Student: The target is an XRE family transcriptional regulator from Priestia: MLWQEKAKTKLGKFLHKYDIPQSELHKWTNKYVSQTMISRMCVEKEYTPTTDKVNAILKALRKYVDNDVTYEDFWM

The starting antibody Fv, with each chain numbered sequentially, is: VH: EVQLQQSGAELVKPGASVKLSCKASGYTYTFNPIHWVKQRPGQGLEWIGLIGMYSGFTYYNEKFKTRATLTVDKSSSTAYMQLSSLTSEDSAVYYCARFIATRKSDIYDVWGTGTTVTVSS VL: QIVLTQSPALMAASPGEKVTITCSVSSSVSTRNLHWYQQKSETSPKPWIYGTSNLASGVPIRFSGSGSGTSYSLTISSLEAEDAATYYCQQTYQDPFTFGGGTKLEIK

Predicted structure:
Amino acid sequence: MLWQEKAKTKLGKFLHKYDIPQSELHKWTNKYVSQTMISRMCVEKEYTPTTDKVNAILKALRKYVDNDVTYEDFWM
Amino acid sequence: EVQLQQSGAELVKPGASVKLSCKASGYTYTFNPIHWVKQRPGQGLEWIGLIGMYSGFTYYNEKFKTRATLTVDKSSSTAYMQLSSLTSEDSAVYYCARFIATRKSDIYDVWGTGTTVTVSS
Amino acid sequence: QIVLTQSPALMAASPGEKVTITCSVSSSVSTRNLHWYQQKSETSPKPWIYGTSNLASGVPIRFSGSGSGTSYSLTISSLEAEDAATYYCQQTYQDPFTFGGGTKLEIK
Repeated sequence: MLWQEKAKTKLGKFLHKYDIPQSELHKWTNKYVSQTMISRMCVEKEYTPTTDKVNAILKALRKYVDNDVTYEDFWM
Repeated sequence: EVQLQQSGAELVKPGASVKLSCKASGYTYTFNPIHWVKQRPGQGLEWIGLIGMYSGFTYYNEKFKTRATLTVDKSSSTAYMQLSSLTSEDSAVYYCARFIATRKSDIYDVWGTGTTVTVSS
Repeated sequence: QIVLTQSPALMAASPGEKVTITCSVSSSVSTRNLHWYQQKSETSPKPWIYGTSNLASGVPIRFSGSGSGTSYSLTISSLEAEDAATYYCQQTYQDPFTFGGGTKLEIK
């Protein structure tokens, strides 16, 4: 992806590709995943979020963007 | 119903600049970038770049990045493309298009009507 | 960048004939990121087939799409006069997003 200079991870690139604000993703998780944590998920390739945070992100993206996203789309 | 209304035809001289507009209407719950596409007469489609209507994030095809500038006015839901140092090769129809995610894919689901730019010496 | 090569560039066919248009991709792309647009004279392109095989809203069922990897096609099972148009394939797999050169389909 040509915009990877500003979004280092697959999740970050996905949010940029579809213009999804990190603040909206935070709200979509009912604020369960903090904006700081989402920012780290988008820019830190070595950040390993806990399983419950990963599941909350996937649930939010499936509901509002793409019902078929998987763990492997973002963390493999 | 989402519509993209583009500004009217432009007749300009070589070396000048032009600023094209793309006004989005009918939005309800979308966070979608606007892409810009060039079509020269009798030729195919060429991607210029994108701008996030919410984020303002821009990205350009390298071919255009020194001469094209994408901006957005969030209050009017209008995207702009400025193209500078115009030559006859810039004579084309310029489209804006909304890029969305679908269940298993993505797509340009709504296209503007196009703006014809004519560069004449 | 990924180059899409359409074949043929121009064709003519009679009503009722089966028509197949091909799109060859210079490196493998995901089927979810290969799309087709229809453009008629003096109008904007319209989404036609997305994700290789999914018909856009309002597209007649005589249209179908298939393919994988580097080879994709659009097929019209029985050509109708209203199908005269230019068809473009597009990939959204890798930036820059690129289009094929188009296939102009005319009615004999």

Tutor: All structures and outcomes here are computed predictions, so real binding may differ.

Student: Would a mutant with R to H at heavy position 103 and D to S at heavy 106 bind weaker than the parent sequence, or stronger?

Tutor: Weaker, the prediction says. In the parent, heavy D106 forms a salt bridge with target K17 and both hydrogen-bonds to and rests against target Y18, while heavy R103 only grazes target D66, N67 and D68. Serine cannot supply that salt bridge, but the mutant has no reliable modelled pose, so the cause is uncertain.

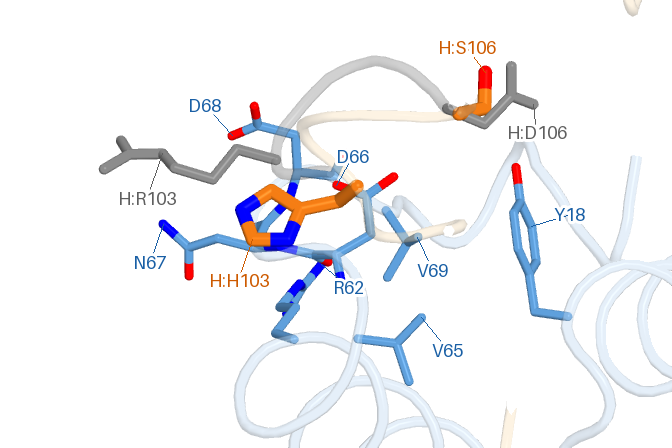
Heavy R103H and D106S are overlaid on the parent's pose, with old side chains gray, new ones orange, and target residues including Y18, D66 and D68 blue. These views use one predicted model apiece and draw its polar contacts as dashes; the text follows the consensus of the predictions, so the two can differ.

Student: Comment on whether F to T at heavy 57, with D to Y at heavy 106, favours or disfavours binding.

Tutor: It is predicted to disfavour binding. Heavy F57 lies against target K6 and H16, and threonine offers less surface, while tyrosine removes the charge facing target K17. Either could matter, as the new contacts are unresolved.

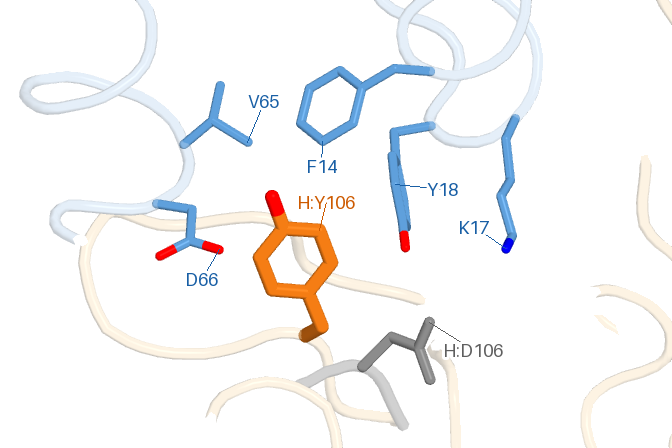
Heavy D106Y is shown with target F14, K17 and Y18.

Student: Can Y to F at heavy 59, with R to I at heavy 103, be regarded as beneficial?

Tutor: No, it is modelled as detrimental. Heavy Y59 leans on target W3, and phenylalanine keeps the ring, while heavy R103 has little contact to lose. The parent's contacts don't explain this, and the mutant cannot be placed with confidence.

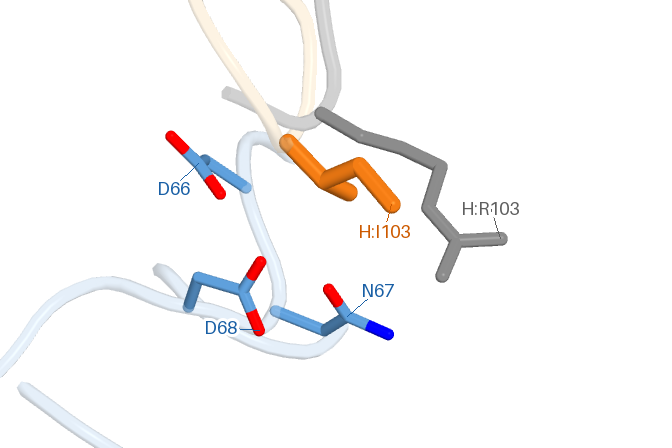
Heavy R103I appears with target D66, N67 and D68.

Student: Is binding gained or reduced with F to Y at heavy 57 and F to L at heavy 99?

Tutor: Reduced, by prediction. One mutation adds a hydroxyl to the ring beside target K6 and H16; the other removes a ring touching target K17 and Y18. Without a dependable pose, I cannot separate their effects.

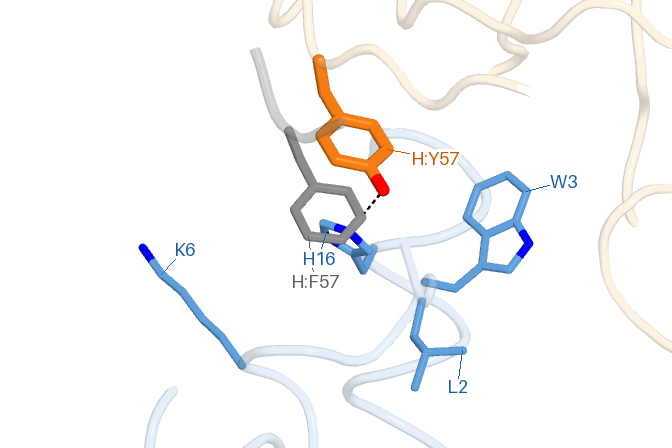
Heavy F57Y is drawn with target W3, K6 and H16.

Student: Should I expect S to T at both heavy 55 and heavy 105 to leave binding intact, or change it?

Tutor: Expect it to stay intact. Like serine, heavy T55 hydrogen-bonds to target D19 through backbone and side chain, presumably because the hydroxyl survives, and it adds packing against target D19 and P21. Heavy 105 loses a faint touch on target Y18. With no clear gain, the parent sequence stays.

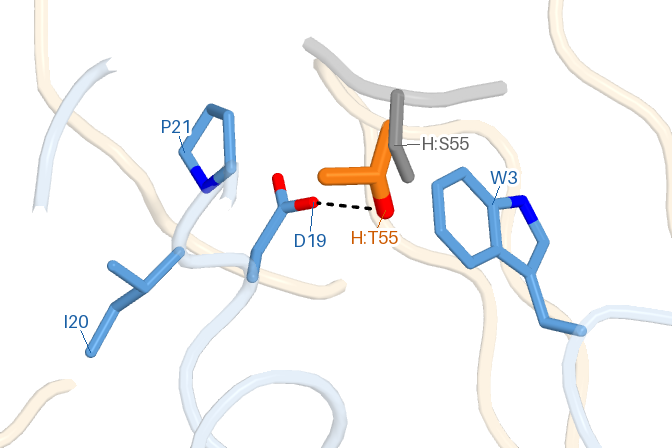
Heavy S55T is shown with target D19, I20 and P21.

Student: Would F to Q at both heavy 31 and heavy 99 make binding weaker or stronger?

Tutor: Weaker is the expectation. Heavy F31 covers target P21, E24 and W28, and heavy F99 meets target K17 and Y18. Replacing two hydrophobic rings with flexible polar amides plausibly costs packing, though no trustworthy pose confirms it.

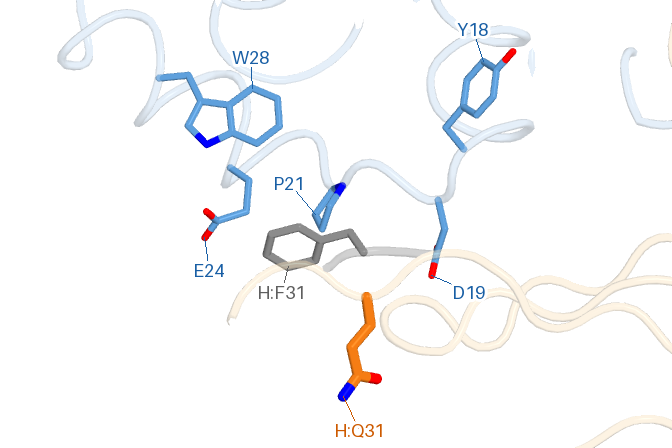
Heavy F31Q is overlaid on the parent's pose with target P21, E24 and W28.

Student: Does N to E at heavy 32, with D to T at light 95, favour or disfavour binding?

Tutor: It disfavours binding in the model. Heavy N32 skims target Y18 and D19, and light D95 has no lasting contact in this parent. Glutamate might repel target D19, but the mutant's placement is uncertain.

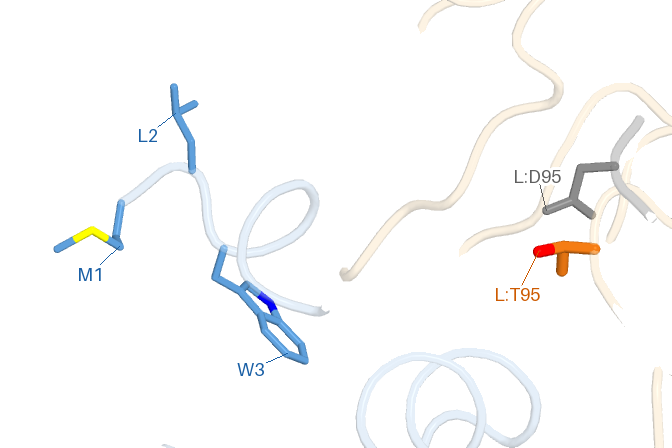
Light D95T appears with target M1, L2 and W3.

Student: Is F to L at heavy 99, with Q to S at light 94, beneficial?

Tutor: No, it is predicted to be detrimental. Light Q94 makes no consistent contact, so suspicion falls on losing the heavy F99 ring beside target K17 and Y18. Still, both leucine mutants so far carry a second mutation, and neither gives a reliable pose.

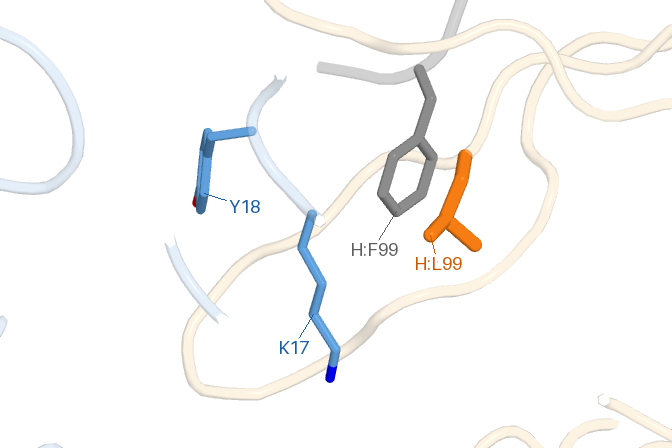
Heavy F99L is drawn with target K17 and Y18.

Student: Is binding gained or reduced with Y to R at heavy 54 and D to G at heavy 106?

Tutor: Predicted binding is reduced. Heavy Y54 sits against target P21 and makes a backbone hydrogen bond to target D19. Arginine may fit proline less well than a ring does, and glycine drops the salt bridge and may loosen CDR-H3. Both are inferences from the parent, since the mutant's pose is unsettled.

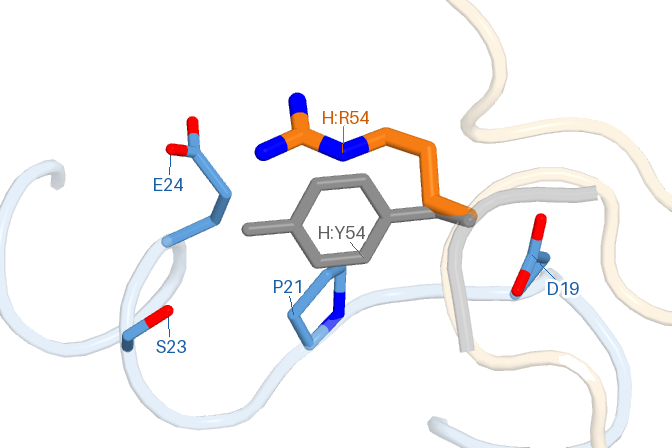
Heavy Y54R is shown with target D19, P21 and E24.

Student: Should P to R at heavy 33, with Y to F at light 93, leave binding intact or change it?

Tutor: Expect a change for the worse. Heavy P33 nestles against target Y18 and D19, whereas light Y93 has no stable contact. A long arginine may not fit where compact proline sits, although its position cannot be modelled reliably.

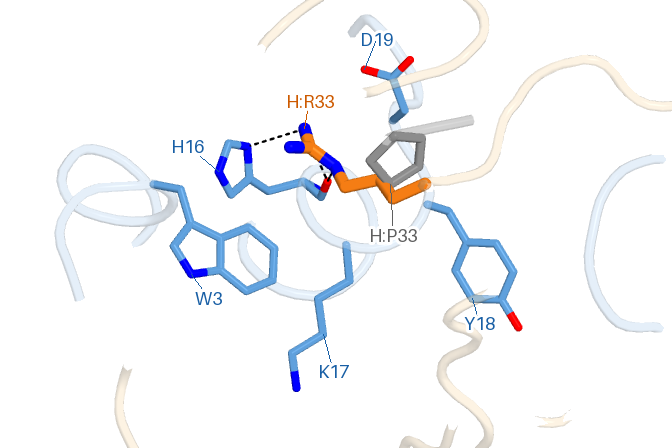
Heavy P33R appears with target K17, Y18 and D19.

Student: Would a mutant with Y to D at heavy 54 and Y to E at heavy 59 bind weaker or stronger?

Tutor: Weaker, as computed. These tyrosines rest on target P21 and W3, respectively. No convincing pose emerges, but carboxylates are poor substitutes for aromatic surfaces, and one would lie near the acidic target D19.

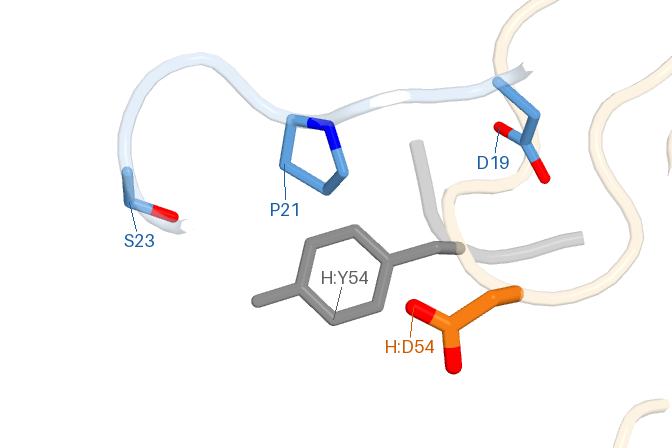
Heavy Y54D is drawn with target D19, P21 and S23.

Student: Comment on whether I to V at heavy 100, with R to I at heavy 103, favours binding.

Tutor: It is expected to disfavour it. Heavy I100 only brushes target Y18, as heavy R103 does target D66 to D68, and the new contacts are unknown, so contacts explain little. All three mutants replacing heavy R103 fare worse, though none changes it alone.

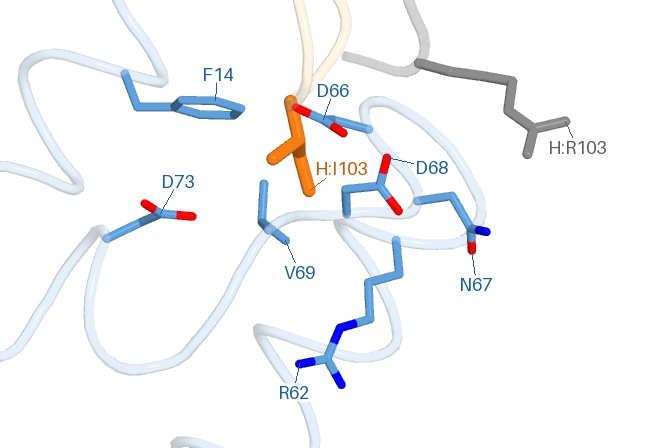
Heavy R103I is overlaid on the parent's pose with target D66, N67 and D68.

Student: Can T to K at heavy 102, with D to P at heavy 106, be regarded as beneficial?

Tutor: Yes, the predicted benefit is large, and this becomes the parent sequence. Heavy P106 gives up the salt bridge and hydrogen bond but packs against target K17 and Y18. Heavy K102 just grazes target D66, where threonine grazed V65 and D66. Elsewhere, heavy Y29 gains contact with target Y64, heavy A101 meets target D66, and heavy R103 forms a backbone hydrogen bond to that aspartate.

Proline may hold CDR-H3 in a useful shape that serine, tyrosine and glycine do not, but the two mutations come together, so neither earns sole credit.

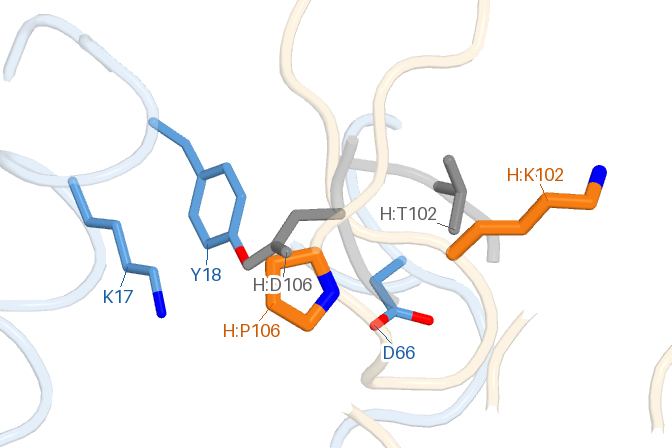
Heavy D106P and T102K are shown with target K17, Y18 and D66.

Student: Is binding gained or reduced with F to L at heavy 99 and N to D at light 33?

Tutor: Gained, in the prediction, and both mutations join the parent sequence. Heavy L99 keeps contact with target Y18 but not K17, heavy R103 stops packing against target D68, and light 33 has no steady contact before or after. These contacts don't explain the gain. Leucine appears in two earlier losing mutants, so the altered loop or the accompanying mutation may make the difference.

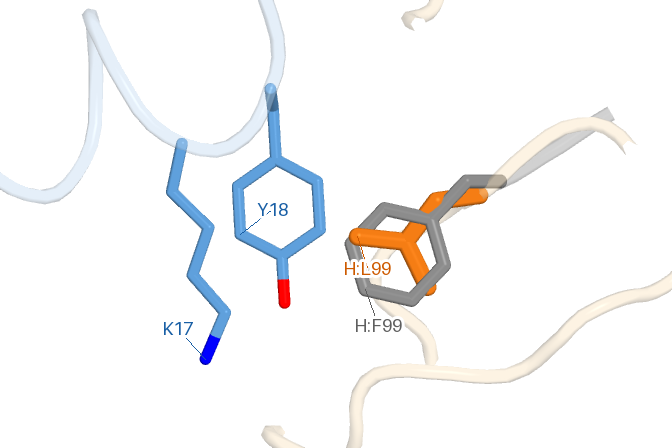
Heavy F99L appears with target K17 and Y18.

Student: Should I expect Y to M at heavy 29, with D to V at light 95, to leave binding intact or change it?

Tutor: It is predicted to stay about the same, so the parent sequence is kept. Heavy 29 trades target Y64 for W28. Light D95, which lies against target W3 in this parent, becomes a valine that only skims target M1 and L2.

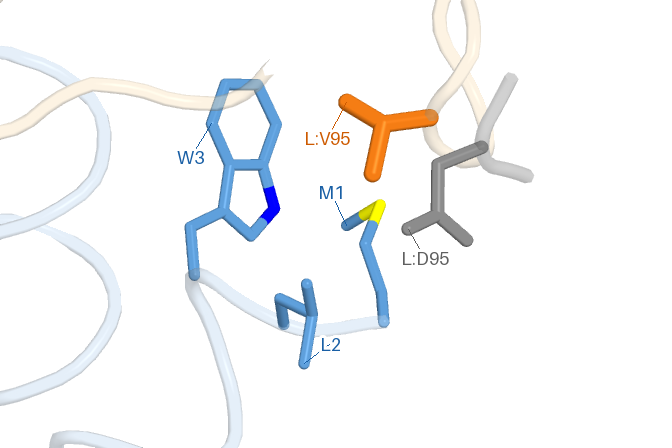
Light D95V is drawn with target M1, L2 and W3.

Student: Would S to T at heavy 55, with D to L at light 95, give weaker or stronger binding?

Tutor: Weaker, according to the model, so neither is kept. Heavy T55 retains the hydrogen bonds to target D19 and adds packing there, while light L95 keeps target W3 and adds M1. The contacts don't account for the loss. Threonine is tolerated in an earlier pairing, which points tentatively to leucine.

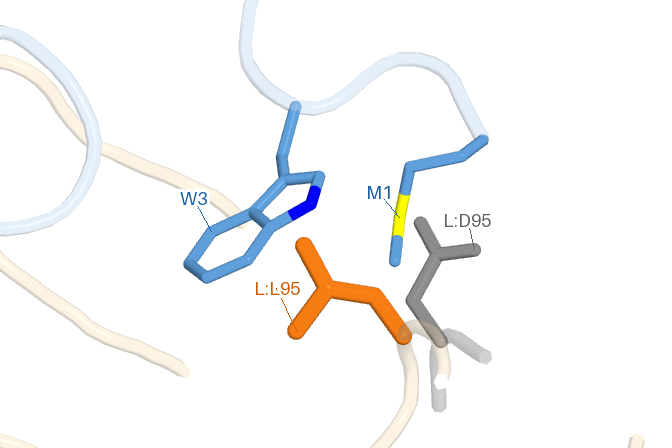
Light D95L is shown with target M1 and W3.

Student: Which design is best overall?

Tutor: The one carrying F to L at heavy 99, T to K at heavy 102, D to P at heavy 106 and N to D at light 33. It is predicted to bind far better than the start: VH: EVQLQQSGAELVKPGASVKLSCKASGYTYTFNPIHWVKQRPGQGLEWIGLIGMYSGFTYYNEKFKTRATLTVDKSSSTAYMQLSSLTSEDSAVYYCARLIAKRKSPIYDVWGTGTTVTVSS VL: QIVLTQSPALMAASPGEKVTITCSVSSSVSTRDLHWYQQKSETSPKPWIYGTSNLASGVPIRFSGSGSGTSYSLTISSLEAEDAATYYCQQTYQDPFTFGGGTKLEIK

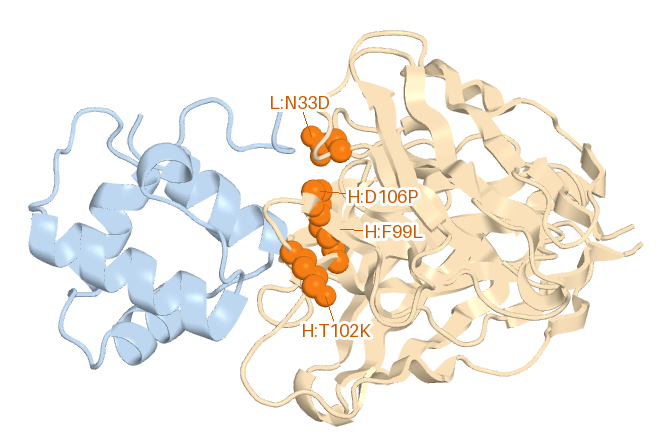
The whole final complex shows the target in pale blue and the binder in pale orange, with mutated side chains as orange spheres.

Student: What does this target want from a binder?

Tutor: The predictions favour nonpolar side chains around target Y18, supplied by heavy P33, L99, A101 and P106. Target D19 takes backbone hydrogen bonds from heavy 53 to 55, plus one from a small hydroxyl side chain at heavy 55. Aromatic heavy F31 and Y54 cover target P21, while target W3 is surrounded by heavy H35, L50, F57 and Y59 and light D95 and F97. Along the target's acidic stretch, heavy R103 and K104 make backbone hydrogen bonds to target D66, and that lysine also hydrogen-bonds to target T70 and forms a salt bridge with target D73.

Because every mutant is a pair, the warnings are tentative. The predictions disfavour swapping those aromatics for polar or charged residues, putting arginine at heavy 33, or replacing heavy R103. They do not require a salt bridge to target K17, and they do not reward every added contact.